Client: The target is the BRO1 domain-containing protein BROX-like isoform X1 from Panthera onca, possibly just one domain of it.

Target sequence: MGFNVALWYTKYASRLAGKENITEDEAKEVHRSLKIAAGIFKHLKESHIPKLITPVEKGRDLEARLLEAYVVQCQAEAQEVTIARAIELKHAPGLIAALAYETANFYQKADHALSSLEPAYSAKWRKYLHLKMCFYTAYVSTDNLKTSVNLLSF

Starting minibinder: EEEESRSEVAIEVIEKFFEEFKDLDGKDKEAKLLEKALKAYKKNRSSNNFAMVFKQWRRFLRRLFQ

Backbone model:
Amino acid sequence: MGFNVALWYTKYASRLAGKENITEDEAKEVHRSLKIAAGIFKHLKESHIPKLITPVEKGRDLEARLLEAYVVQCQAEAQEVTIARAIELKHAPGLIAALAYETANFYQKADHALSSLEPAYSAKWRKYLHLKMCFYTAYVSTDNLKTSVNLLSF
Amino acid sequence: EEEESRSEVAIEVIEKFFEEFKDLDGKDKEAKLLEKALKAYKKNRSSNNFAMVFKQWRRFLRRLFQ
């Protein structure tokens, strides 16, 4: 299962999630597709990086960091689907807060994985991840005003 | 009441972010839909209207950072 297959699942999930009138079955398919993509990226990170054509260890390490970011971002995006459904179904606020806390941690982990990359390639991607992390952190607690201010520091 | 408080924090964060970035593209459909959802929530603070804000905010961010 290759990198392009995992990307296809992420693009499929994004296209489906962008529909205005997404059904419950379609939401489940988005979640499933993101989990599949995460699994493929994780497999590639753990099994295939040593076999890449890249001749220098620095290039190999860079690919590992990119794959890690893809893994945890897919996990975070899948959790966002779960949160969106939980809000619509009016599930317990404590459950939604726990899901949001986990989602914030996934986005933080993805941002951290990209921290050593060249800003020209990663800055916009990291701003997205950081903004998402701050949002879900604020959602977890009404007392987290510092997190709200951090969104404006871009 | 706890859920209402979290929803208000989330709305405040979304509004502050949107105010900073709302002039990015005059043809941005997602920005107009998010603004409409925010206005609807301010008129009627129901769970359904909040869910719509959350949906449109996610679409706006996806568009902004693609």
């Amino acid at each position: 299962m290759g990198f392009n297959v995992a990307l296809w699942y992420t693009k499929y999930a994004s296209r489906l999630a962008g529909k205005e009138n997404i059904t419950e079955d379609e939401a489940k398919e988005v979640h499933r597709s993101l989990k599949i993509a995460a699994g493929i990226f994780k497999h590639l990170k753990e099994s295939h990086i040593p076999k890449l054509i890249t001749p220098v260890e620095k290039g190999r390490d860079l690919e590992a960091r990119l794959l890690e970011a893809y893994v945890v971002q897919c996990q975070a995006e899948a959790q966002e689907v779960t949160i969106a459904r939980a809000i619509e179904l009016k599930h317990a606020p404590g459950l939604i807060a726990a899901l949001a806390y986990e989602t914030a941690n996934f986005y933080q982990k993805a941002d951290h994985a990209l921290s050593s990359l060249e800003p020209a390639y990663s800055a916009k991607w990291r701003k997205y991840l950081h903004l998402k992390m701050c949002f879900y952190t604020a959602y977890v607690s009404t007392d987290n005003l510092k997190t709200s201010v951090n969104l404006l520091s871009f | 009441e706890e859920e209402e408080s979290r929803s208000e924090v989330a709305i405040e964060v979304i509004e502050k972010f949107f105010e900073e970035f709302k002039d990015l593209d005059g043809k941005d459909k997602e920005a107009k839909l998010l603004e409409k959802a925010l206005k609807a929530y301010k008129k009627n603070r129901s769970s359904n209207n909040f869910a719509m804000v959350f949906k449109q905010w996610r679409r706006f961010l996806r568009r902004l950072f693609q």

Consultant: All structures and binding effects here are predicted by computation rather than measured.

Client: The first trial changes binder Phe65 to Tyr. This helix 3 residue rests against target Lys124, Lys127, Tyr128 and Leu131. What happens?

Consultant: The replacement is predicted to impair binding. Tyrosine keeps the same neighbors, so its hydroxyl may be paying a price for partial burial without finding a hydrogen-bond partner.

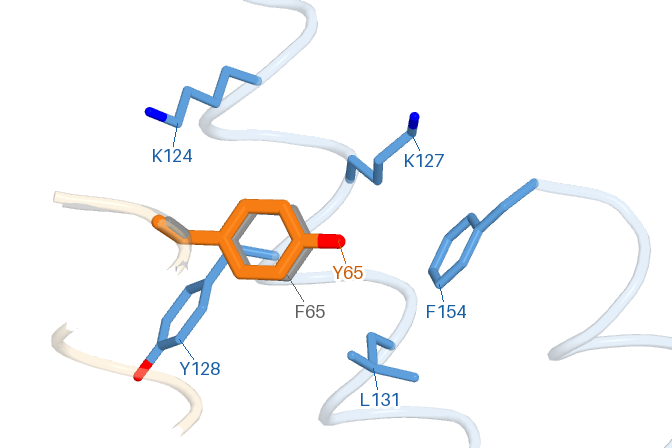
Phe65 to Tyr, with the old side chain gray, the new one orange, and target residues including Lys124, Lys127, Tyr128 and Leu131 blue. Throughout, dashed lines are the polar contacts of just the one model drawn; the text follows the consensus of the predictions, so the two can differ.

Client: What about Leu64 to Pro, in helix 3, where leucine only grazes target Lys124?

Consultant: Binding is predicted to suffer. Proline meets target Lys124 and Tyr128, but the binder shifts and its Phe65 loses target Lys124 and Lys127. Lacking a backbone NH, proline probably distorts the helix.

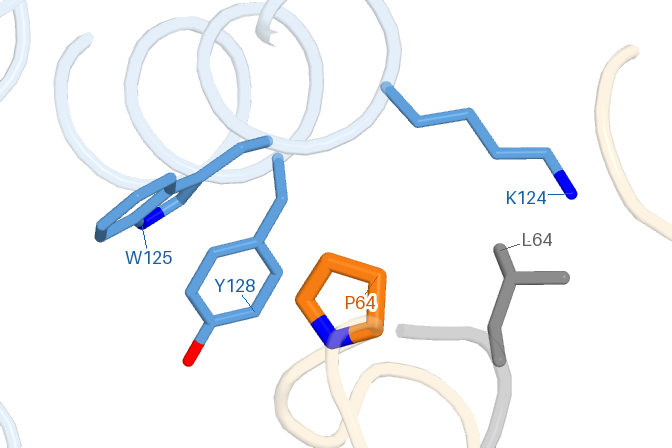
Leu64 to Pro near target Lys124, Trp125 and Tyr128, with the old binder overlaid on the new pose.

Client: And Phe54 to Tyr? That helix 3 ring nestles among target Ile83, Ala84, Ile87, Phe135 and Tyr136.

Consultant: This is predicted to improve binding, and it becomes the baseline. The ring keeps its packing and adds a hydrogen bond to target Tyr136, while binder Lys55 gains a salt bridge with target Glu88. Unlike at position 65, the hydroxyl finds a partner, which likely explains the benefit.

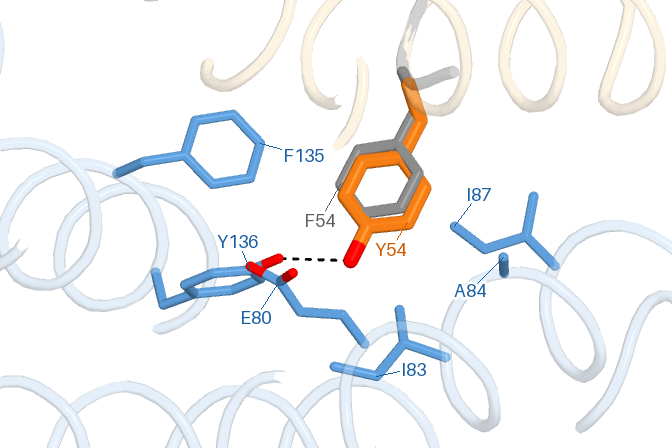
Phe54 to Tyr among target Ile83, Ala84, Ile87, Phe135 and Tyr136.

Client: In helix 1, Ala10 lies against target Phe135 and Tyr139. How does Ala10 to Phe fare?

Consultant: It is predicted to impair binding severely. The ring touches the same target residues, but binder Val9 loses target Ala138. The space probably fits a methyl group and little more.

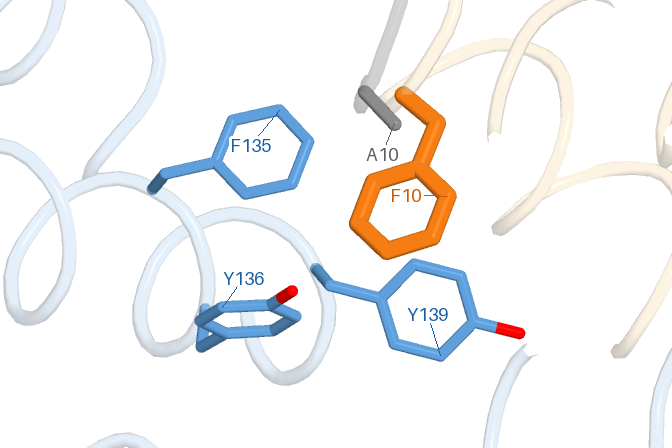
Ala10 to Phe beside target Phe135, Tyr136 and Tyr139.

Client: What does Leu33 to Met do, in helix 2, where leucine touches target Glu20?

Consultant: Predicted binding holds steady, so the baseline stays. Methionine also touches that glutamate. Binder Lys55 loses its salt bridge with target Glu88, suggesting that the bridge contributes little.

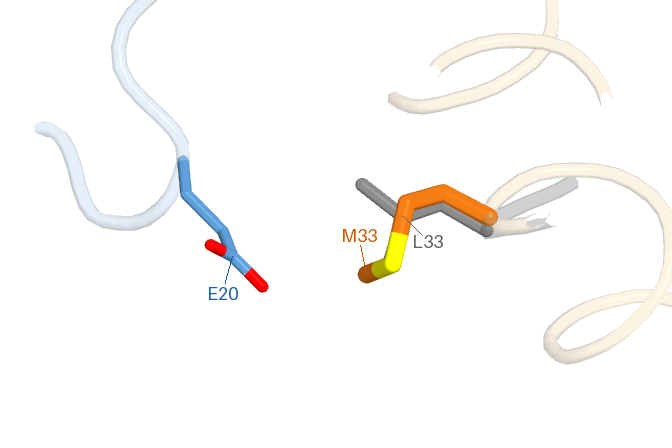
Leu33 to Met next to target Glu20.

Client: Ile14, in helix 1, leans on target Phe135. What comes of Ile14 to Val?

Consultant: The trial is predicted to impair binding. Valine still reaches that ring, but binder Val9 loses target Thr142, and binder Gln66 loses its backbone hydrogen bond to target Lys124. Despite new contacts elsewhere, the shorter side chain probably packs less snugly.

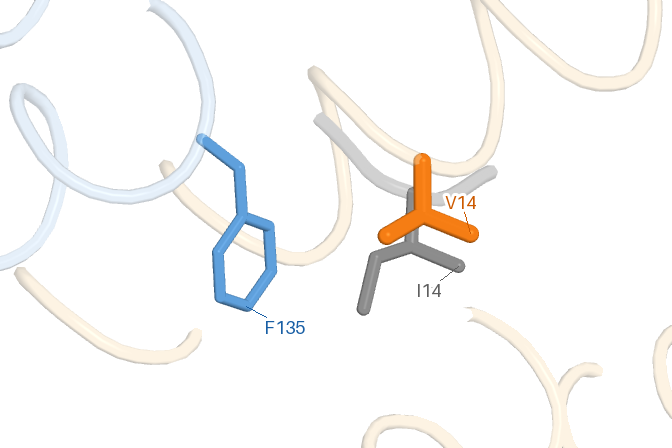
Ile14 to Val against target Phe135.

Client: How about Lys16 to Arg, in helix 1, where lysine contacts target Val149?

Consultant: No real change in binding is predicted. Arginine lies against target Ser148 instead, and either long, positive side chain seems acceptable.

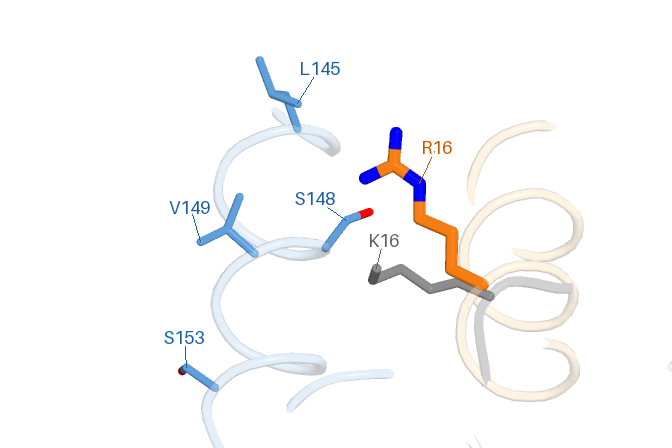
Lys16 to Arg near target Ser148 and Val149.

Client: And Ser5 to Ala, at a loop position that just brushes target Thr142?

Consultant: Binding is predicted to stay much the same. Alanine's contact is equally faint, so the hydroxyl was probably doing little.

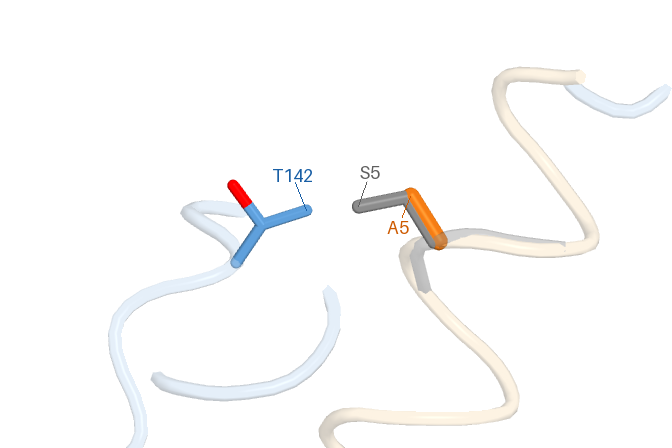
Ser5 to Ala near target Thr142.

Client: Phe17, in helix 1, sits against target Leu131. What happens with Phe17 to Gln?

Consultant: The replacement is predicted to improve binding and is carried forward, with Tyr54, as the baseline. Glutamine still touches target Leu131, hydrogen-bonds to its backbone and also reaches target Leu151. Binder Phe21 now meets target Leu131, and binder Asn48 bonds to target Lys90, though the bridge to target Glu88 goes. Glutamine likely suits this spot because it combines packing with a polar bond that phenylalanine's ring cannot supply.

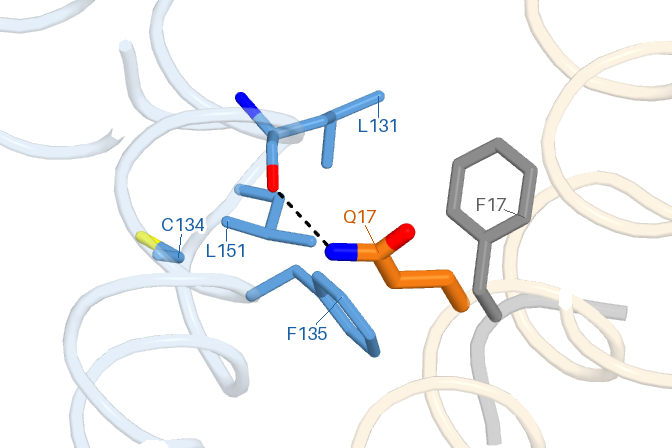
Phe17 to Gln among target Leu131, Cys134, Phe135 and Leu151.

Client: What about Phe50 to Leu? This helix 3 ring lies against target Ile87 and Tyr139.

Consultant: A large impairment of binding is predicted. Leucine makes no lasting contact with the target, and binder Tyr54 loses target Ile83. Being hydrophobic is apparently insufficient without the ring's reach and broad face.

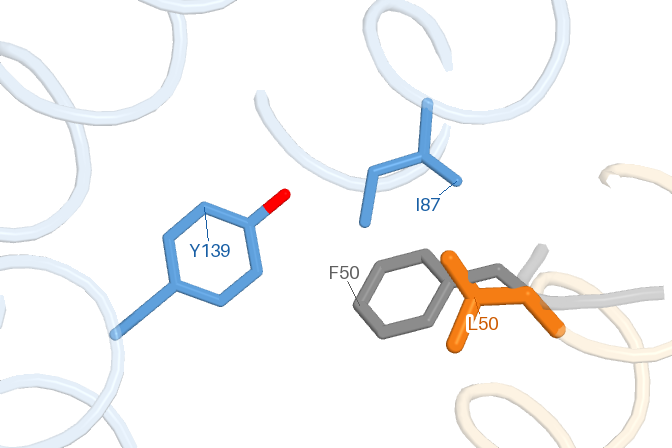
Phe50 to Leu beside target Ile87 and Tyr139.

Client: In the current baseline, Leu33 has no consistent target contact. What does Leu33 to Lys do?

Consultant: It leaves predicted binding essentially unchanged and is not kept. Lysine forms a salt bridge with target Glu20, perhaps too exposed to water to add much. Taken with the methionine trial, this suggests a tolerant position.

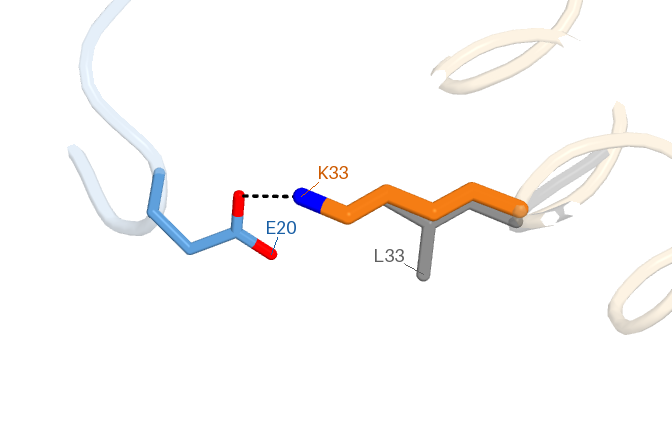
Leu33 to Lys next to target Glu20.

Client: And Glu2 to Leu, in the opening loop, where glutamate makes no steady contact?

Consultant: The predicted effect on binding is negligible. Leucine does not engage the target either. Binder Phe50 loses target Tyr139, and the contacts do not explain why that costs nothing evident.

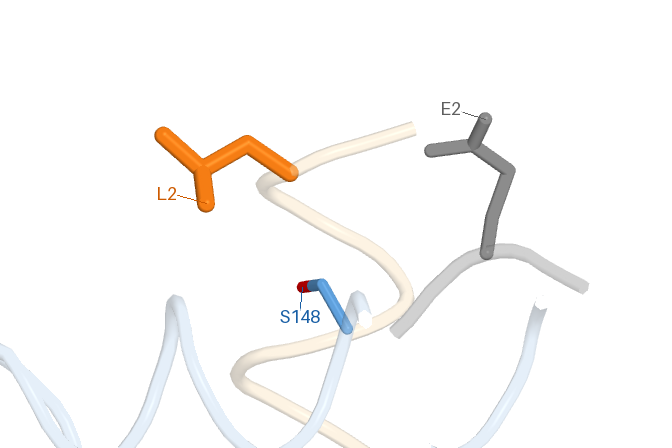
Glu2 to Leu with target Ser148, the old binder overlaid on the new pose.

Client: Gln56, in helix 3, also lacks a regular partner. How does Gln56 to Arg fare?

Consultant: It is predicted neither to improve nor to impair binding. Arginine pairs with target Glu20, but, as with binder Lys33, the bridge may only repay the cost of displacing water.

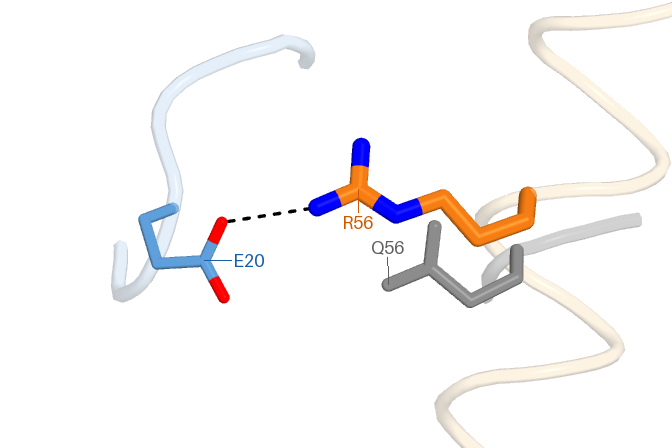
Gln56 to Arg next to target Glu20.

Client: What of Arg59 to Lys, in helix 3, where arginine hydrogen-bonds to the backbone of target Gly18?

Consultant: Predicted binding remains comparable. Lysine preserves the bond and also rests against that glycine, so either donor seems to serve.

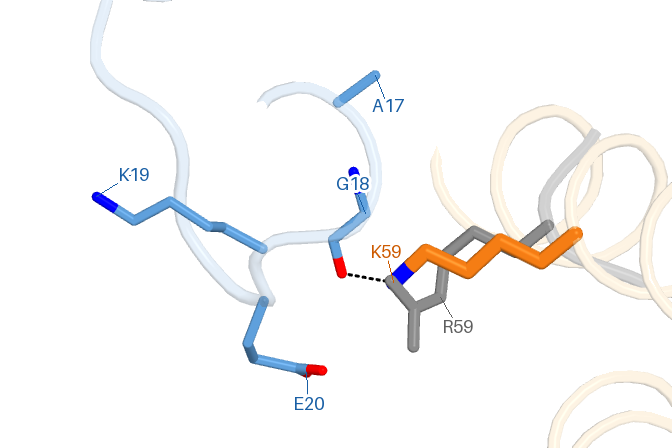
Arg59 to Lys near target Ala17, Gly18, Lys19 and Glu20.

Client: Ser47, in helix 3, touches target Lys90. What happens with Ser47 to Asn?

Consultant: Again, binding is predicted to be about the same. Asparagine keeps that contact and bonds to the backbone of target Ile87, but binder Asn48 loses its bond to target Lys90. The gain and loss may cancel.

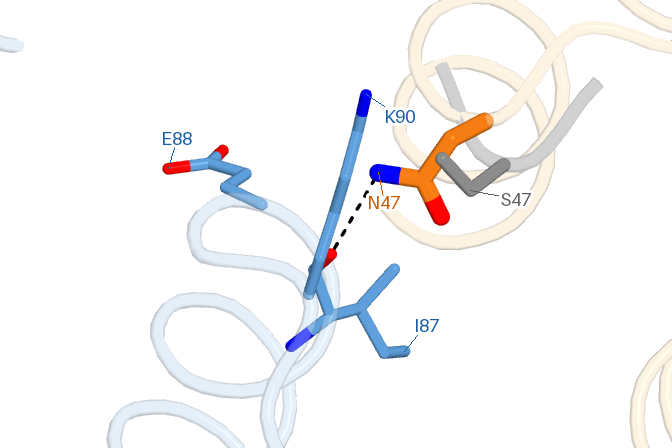
Ser47 to Asn near target Ile87, Glu88 and Lys90.

Client: And Arg62 to Glu? This helix 3 arginine lies against target Ala17 and bonds to its backbone.

Consultant: The charge reversal makes little difference to predicted binding. Glutamate only skims target Ser14 and Tyr128, which suggests the arginine's contacts are dispensable.

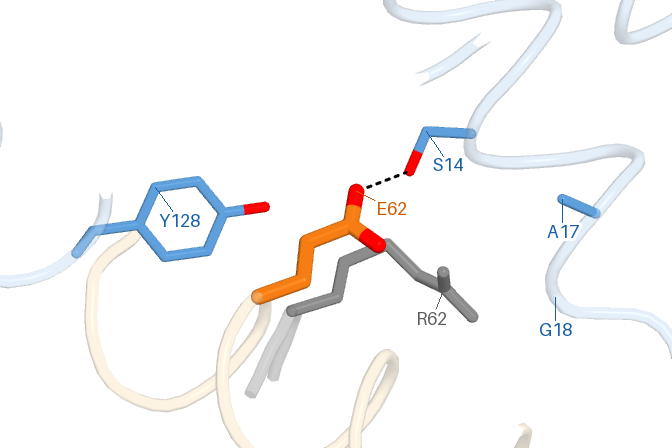
Arg62 to Glu near target Ser14, Ala17, Gly18 and Tyr128.

Client: What about Glu3 to Arg, at a loop position with no persistent target contact in the baseline?

Consultant: No appreciable change in binding is predicted, and the baseline stands. Arginine bonds to the backbone of target His91 and touches target Pro93, but contacts from a presumably flexible chain end may be worth little.

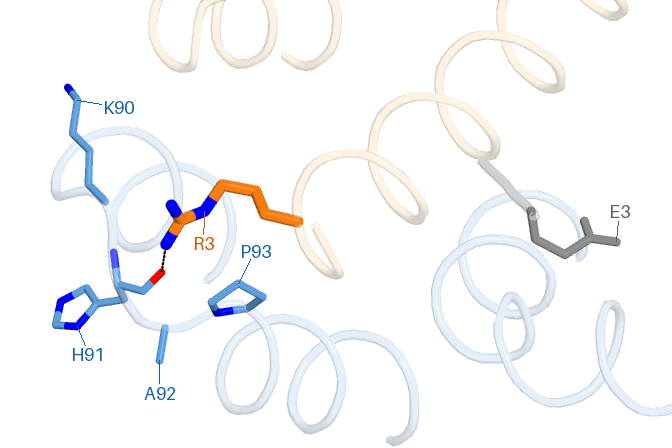
Glu3 to Arg near target His91 and Pro93, with the old binder overlaid on the new pose.

Client: Which design is best overall?

Consultant: The one carrying Phe54 to Tyr and Phe17 to Gln. It is predicted to bind far better than the starting design, and its modelled interface is confident.

Final sequence: EEEESRSEVAIEVIEKQFEEFKDLDGKDKEAKLLEKALKAYKKNRSSNNFAMVYKQWRRFLRRLFQ

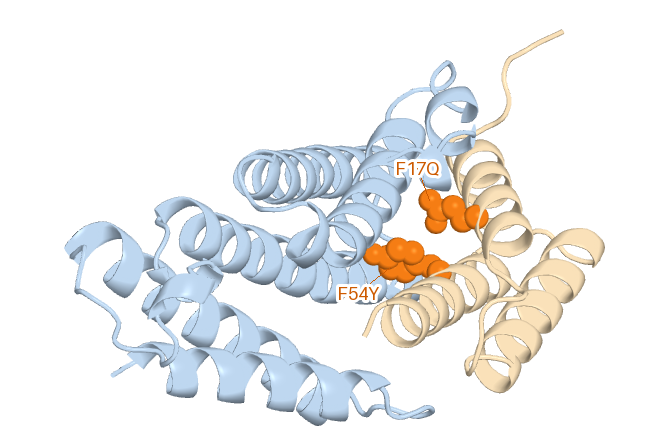
The final complex, with the target pale blue, the binder pale orange, and side chains that differ from the start shown as orange spheres.

Client: So what does this target want from a binder?

Consultant: The predictions favor close packing by binder helices 1 and 3 across a largely hydrophobic surface, including target Ile87, Leu131, Phe135 and Tyr139. On the binder, they favor small alanine at 10, isoleucine over valine at 14, and phenylalanine at 50 and 65. Binder Trp57 and Leu61 also lie on this surface, though no trial tests them.

Polar groups are favored where they add a hydrogen bond while preserving packing: binder Tyr54 with target Tyr136, and binder Gln17 with the backbone of target Leu131.

The predictions argue against bulk at binder position 10, smaller side chains at 14 or 50, proline at 64 and an unpartnered hydroxyl at 65. Extra salt bridges to target Glu20 and replacements in the binder's opening loop offer no clear predicted gain.